Engineer: The target is a DUF4440 domain-containing protein from Streptomyces.

Target sequence: MSTIATTTDAAAVRALFEANSRAWGDTEAFAGTFTEDADYVTFFGGRMTGRHAIAEGHRGLFEGVLKGSRLYAEIEDLAFPAPGIALVHSRGAVLKGKRTRPSARALSVQTYVMTRGADGRWLIRVFQNTRHRPRVEAFSNWLAHRFGPRGK

Starting nanobody: QVQLVETGGGSVQAGDSLTLSCAASERSAFIYAVGWYRQVPGKEREPVAALRVYDGSTNYADSVEGRFTISRDNAKNTMYLRMSSLKPEDTAVYYCAAGIWLGLAGDKVYWGQGTQVTVSS

Analyst: All structures and binding effects here are computed, and would take experiments to confirm.

Engineer: Numbering sequentially along each chain, what does p.Phe30Ile do in the binder's CDR1?

Analyst: The modelled interface improves, making this the incumbent. Isoleucine lies against target Gly57 as phenylalanine did, and binder Trp101 now reaches that glycine too. A smaller hydrophobic side chain may let the loops settle better against this helix.

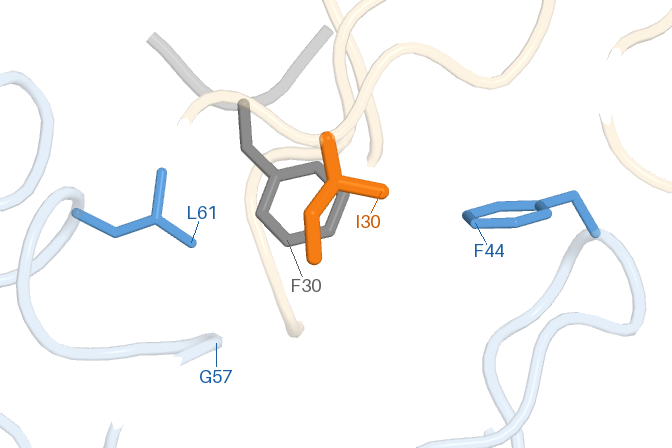
The p.Phe30Ile replacement, with the old side chain gray, the new one orange, and target Phe44, Gly57 and Leu61 blue. Throughout, dashed lines are the polar contacts of just the one model drawn; the discussion ignores those that don't recur across predictions.

Engineer: What about p.Trp101Phe with p.Leu102Pro in CDR3?

Analyst: The pair scores far below the incumbent, with no reliable placement on the target. Trp101 had spanned target Tyr40, Thr42, Phe43, Phe44, Met48, Gly57, His58 and Leu61, while Leu102 only grazed the surface. A smaller ring may underfill that site, or proline may distort the loop.

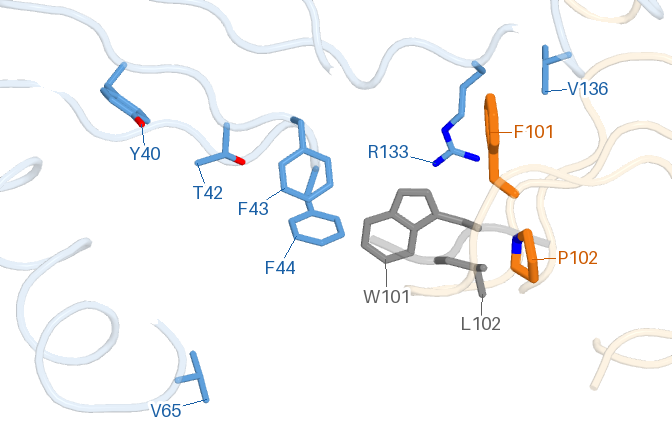
The p.Trp101Phe and p.Leu102Pro replacements, with target Tyr40, Phe43, Phe44 and Val65.

Engineer: And p.Leu104Phe with p.Gly106Thr, further along that loop?

Analyst: The predicted effect is positive, and both carry forward. Phe104 keeps leucine's contacts with target Trp24, Leu71, Gly92, Ala93, Val94 and Gln110, and trades Asn129 for Phe127. Position 106 touches the target only lightly, before and after. The binder shifts: its Tyr37 and Leu102 gain packing, while Tyr32, Trp101 and Ala105 lose some. The ring plausibly fills a largely hydrophobic pocket better, but neither replacement can take the credit alone.

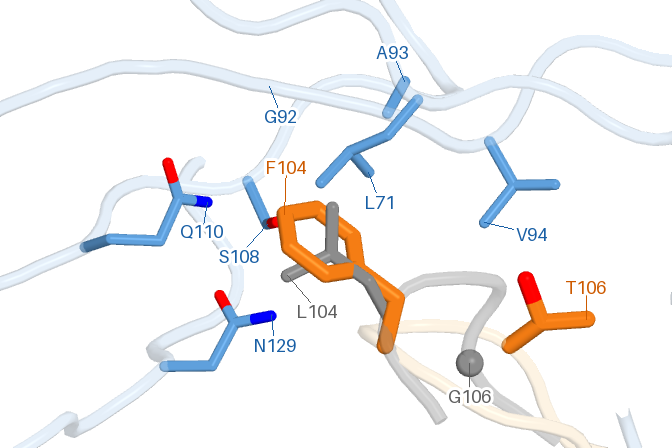
The p.Leu104Phe and p.Gly106Thr replacements, with target Leu71, Val94, Gln110 and Asn129.

Engineer: How does p.Trp101Gln fare by itself?

Analyst: It is expected to reduce affinity sharply, and no dependable binding arrangement emerges. This round isolates Trp101. Flexible, polar glutamine probably cannot cover the target surface around Tyr40, Phe43 and Met48 as the broad indole ring does.

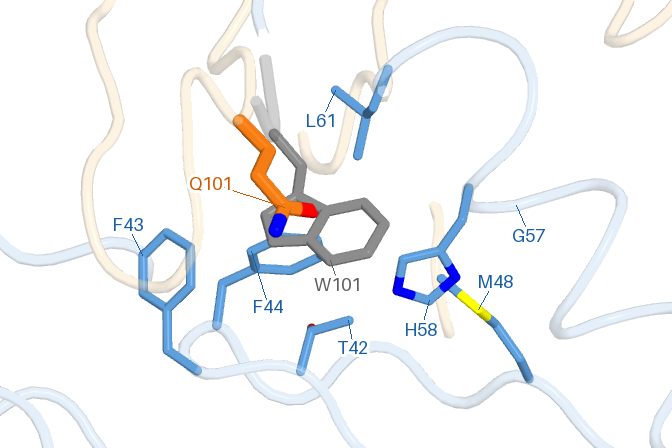
The p.Trp101Gln replacement, with target Phe43, Phe44, Met48 and His58.

Engineer: What if CDR3 takes p.Gly99Ala, p.Phe104Pro and p.Thr106Gly?

Analyst: The modelled interface deteriorates severely, leaving the binder's position uncertain. Gly99 had no stable contact, and glycine at 106 was tolerated earlier. That points tentatively to proline, which removes the pocket-filling ring and constrains the backbone.

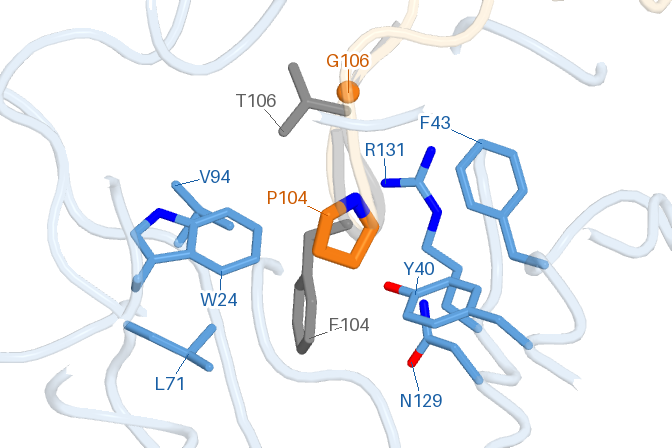
The p.Phe104Pro and p.Thr106Gly replacements, with target Trp24, Phe43, Leu71 and Val94.

Engineer: What comes of p.Ala98Pro with p.Phe104Trp?

Analyst: This is computed to be strongly unfavorable, and the new contacts cannot be assigned. Tryptophan may be too bulky for the pocket Phe104 occupies. Alternatively, although Ala98 made no lasting contact, proline there could disturb the base of CDR3.

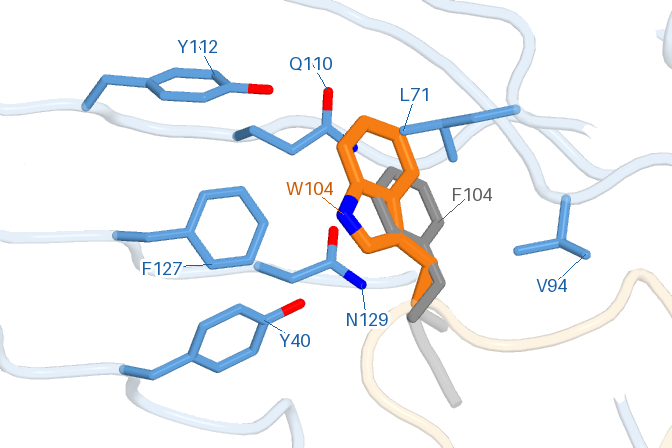
The p.Phe104Trp replacement, with target Leu71, Val94, Gln110 and Phe127.

Engineer: How about p.Ser57Tyr in CDR2, together with p.Trp101Thr and p.Ala105Phe?

Analyst: They score far below the incumbent and yield no trustworthy complex. Binder Ser57 had no regular partner, and Ala105 only brushed target Phe43, Ser108, Asn129 and Arg131. Losing Trp101's extensive packing could be explanation enough, though a ring at 105 might add crowding.

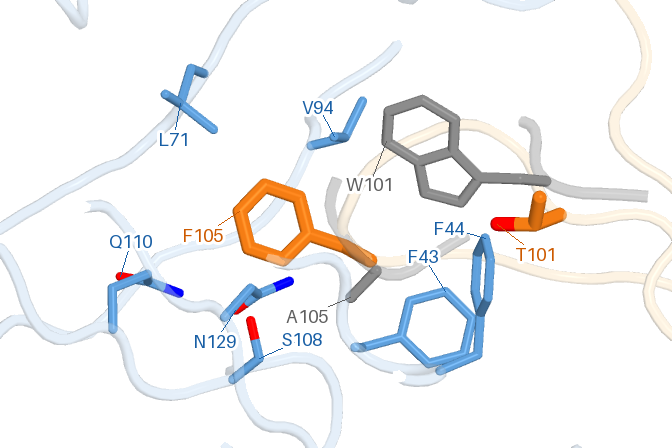
The p.Ala105Phe and p.Trp101Thr replacements, with target Phe43, Phe44, Ser108 and Asn129.

Engineer: What does p.Gly35Met do in CDR1?

Analyst: The predicted effect is neutral, so the incumbent stays. Methionine reaches target Trp142, where glycine had no consistent contact. Its flexible, nonpolar side chain suits an aromatic neighbor, but the added packing brings no evident benefit.

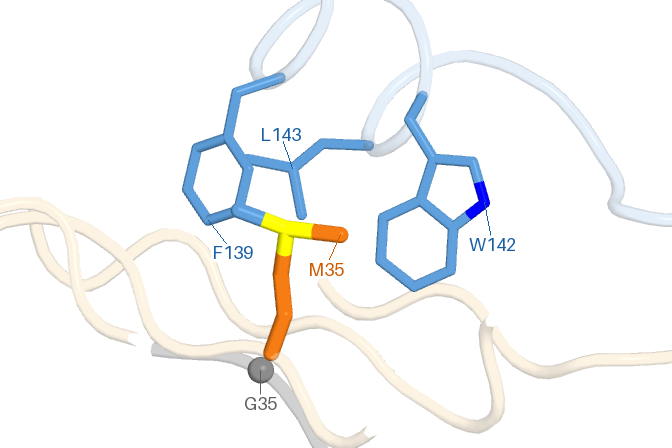
The p.Gly35Met replacement, with target Phe139, Trp142 and Leu143.

Engineer: And p.Leu51Ser, p.Arg52Thr and p.Ser57Gln, all in CDR2?

Analyst: They score about level with the incumbent and are not kept. None of the original residues held a steady contact, and only Thr52 gains one, with target Phe139. Binder Tyr54 trades target Gly45 for Gly46. These three positions seem fairly tolerant.

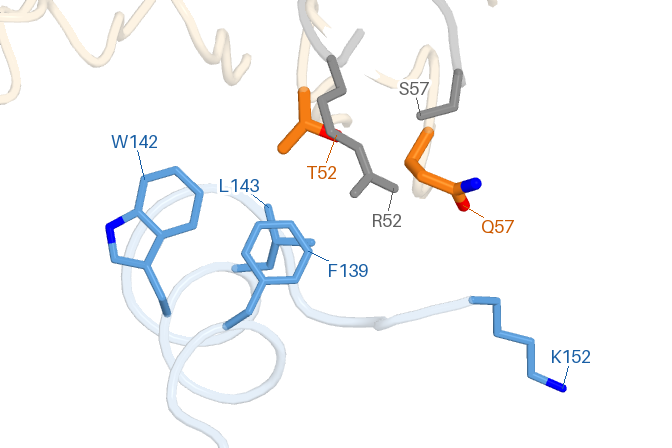
The p.Arg52Thr and p.Ser57Gln replacements, with target Phe139, Trp142 and Leu143.

Engineer: What about p.Ala97Val, at the start of CDR3?

Analyst: The modelled interface is about as good as before, and alanine stays. The larger valine picks up target Phe139, while binder Tyr32 and Arg52 also gain contacts. However, binder Tyr37 loses target Phe147, so the changes may cancel.

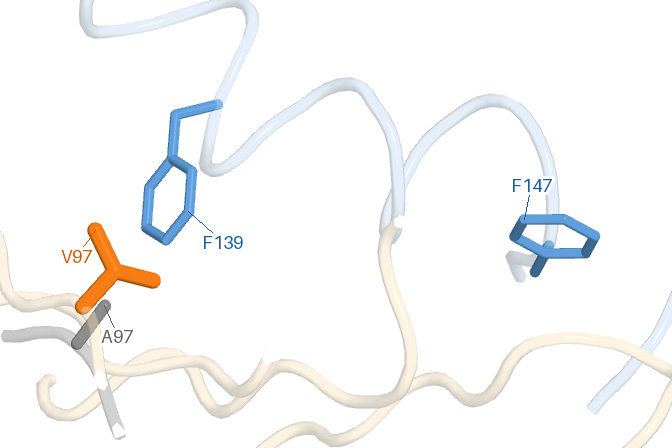
The p.Ala97Val replacement, with target Phe139 and Phe147.

Engineer: How do p.Leu51Tyr and p.Leu102His compare?

Analyst: Expected affinity is essentially unchanged, and neither is adopted. Position 51 still has no stable partner, while histidine rests on target Val65 just as leucine did. Binder Ala105 and Thr106 gain packing on target Arg131 and Val94, respectively. Position 102 apparently accepts a more polar side chain.

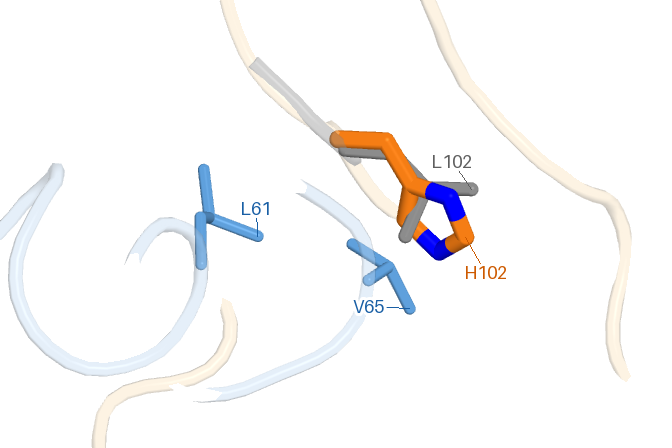
The p.Leu102His replacement, with target Leu61 and Val65.

Engineer: What happens with p.Phe104Ala and p.Ala105Phe?

Analyst: The predicted effect is strongly negative, and the binder cannot be placed with confidence. The swap moves the ring one residue along. That probably leaves the pocket by target Trp24 and Leu71 underfilled, while adding bulk where alanine made only glancing contact.

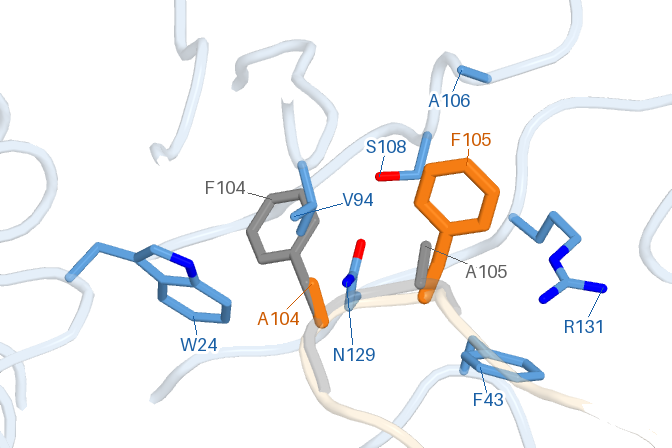
The p.Phe104Ala and p.Ala105Phe replacements, with target Trp24, Phe43, Val94 and Arg131.

Engineer: And one replacement in each CDR: p.Ala33Leu, p.Asp55Arg and p.Gly99Ala?

Analyst: Together they are expected to enhance affinity, and this design becomes the incumbent. Positions 33 and 55 remain without steady contacts, and Ala99 now just skims target Phe147. Binder Tyr32 gains target Phe43, and binder Tyr54 gains target Gly46. Direct contacts explain little, so loop shape or charge may be involved, with no single replacement isolated. The result also suggests that Ala99 was not the main problem when it accompanied Pro104.

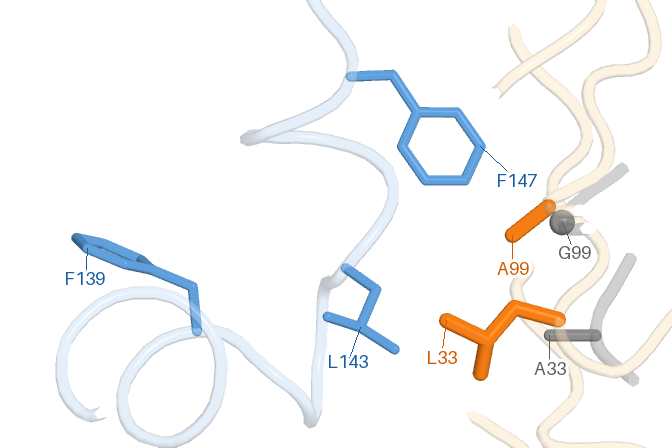
The p.Ala33Leu and p.Gly99Ala replacements, with target Phe139, Leu143 and Phe147.

Engineer: What follows from p.Phe104Thr with p.Ala105Glu?

Analyst: The pair is computed to be highly unfavorable, with no well-defined bound position. Threonine is probably too small and polar for Phe104's pocket. In the incumbent, Ala105 sits against target Arg131 and hydrogen-bonds to it through the backbone. Glutamate could in principle pair with that arginine, but it does not rescue this combination.

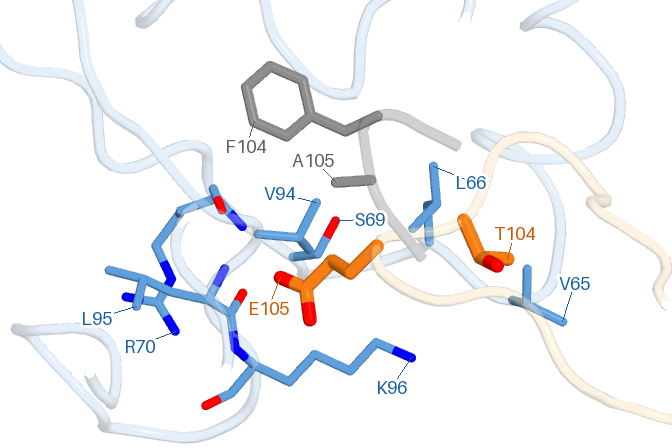
The p.Phe104Thr and p.Ala105Glu variant laid onto the incumbent's pose, with target Val65, Leu66, Arg70 and Val94.

Engineer: What about p.Tyr32Glu, p.Tyr54Val and p.Trp101Tyr?

Analyst: The modelled interface deteriorates greatly, and the binder shifts. Tyr101 makes hydrogen bonds to target Tyr40 and His58 but loses tryptophan's packing on Phe43 and Phe44. Glu32 gives up those same rings and a hydrogen bond to target Arg131, bonding to Thr42 instead. Val54 loses target Phe44 and only grazes Gly46. The salt bridge from binder Asp107 to target Arg131 also disappears. The new hydrogen bonds apparently cannot make up for these losses.

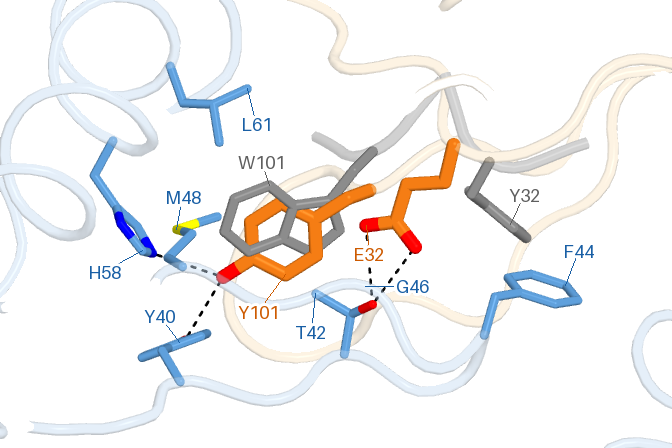
The p.Trp101Tyr and p.Tyr32Glu replacements, with target Tyr40, Thr42, Phe44 and His58.

Engineer: And p.Trp101Thr with p.Phe104Ser?

Analyst: That scores far below the incumbent, with no credible placement. Both large aromatics give way to small polar side chains, which presumably fill neither the site around target Phe43 nor the pocket by target Trp24.

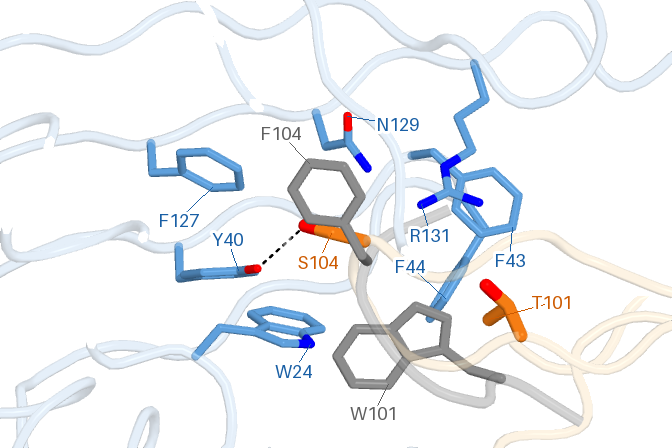
The p.Phe104Ser and p.Trp101Thr replacements, with target Trp24, Tyr40, Phe43 and Phe127.

Engineer: Which design comes out best overall?

Analyst: The one carrying p.Phe30Ile, p.Ala33Leu, p.Asp55Arg, p.Gly99Ala, p.Leu104Phe and p.Gly106Thr. It scores far above the start, and its interface is predicted with confidence.

Final sequence: QVQLVETGGGSVQAGDSLTLSCAASERSAIIYLVGWYRQVPGKEREPVAALRVYRGSTNYADSVEGRFTISRDNAKNTMYLRMSSLKPEDTAVYYCAAAIWLGFATDKVYWGQGTQVTVSS

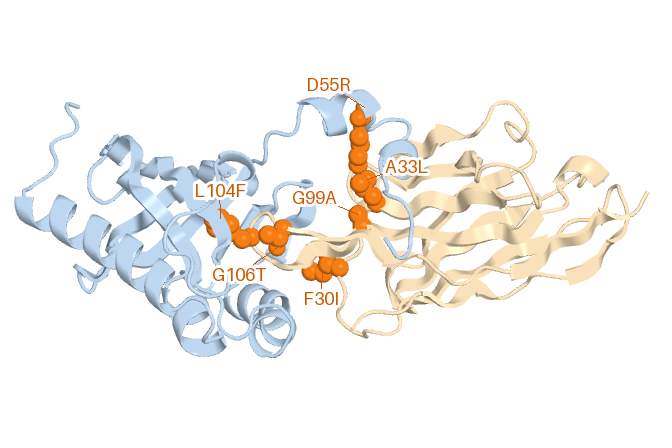
The whole final complex, with the target pale blue, the binder pale orange, and side chains that differ from the start as orange spheres.

Engineer: So what does this target want from a binder?

Analyst: The predictions favor two hydrophobic anchors in CDR3. One is tryptophan at 101, spread across the target's Tyr40, Phe43, Phe44 and neighboring helix. The other is phenylalanine at 104, in the pocket lined by target Trp24, Leu71, Val94 and Phe127. Leucine also fits there, and all the evidence on 104 comes from combined replacements.

Around these anchors, the favored design keeps binder Tyr32 and Tyr54 against target Phe44, with a small Ala105 and an acidic Asp107 engaging target Arg131. Isoleucine is preferred to phenylalanine at binder position 30. Framework Tyr37 and Trp111 cover target Phe147, while binder positions 35, 51, 52, 97 and 102 show some latitude.

The predictions argue against replacing Trp101, or trading aromatic packing for hydrogen bonds. They also disfavor combinations that put a small residue or tryptophan at 104, a larger residue at 105, or proline at 98, 102 or 104.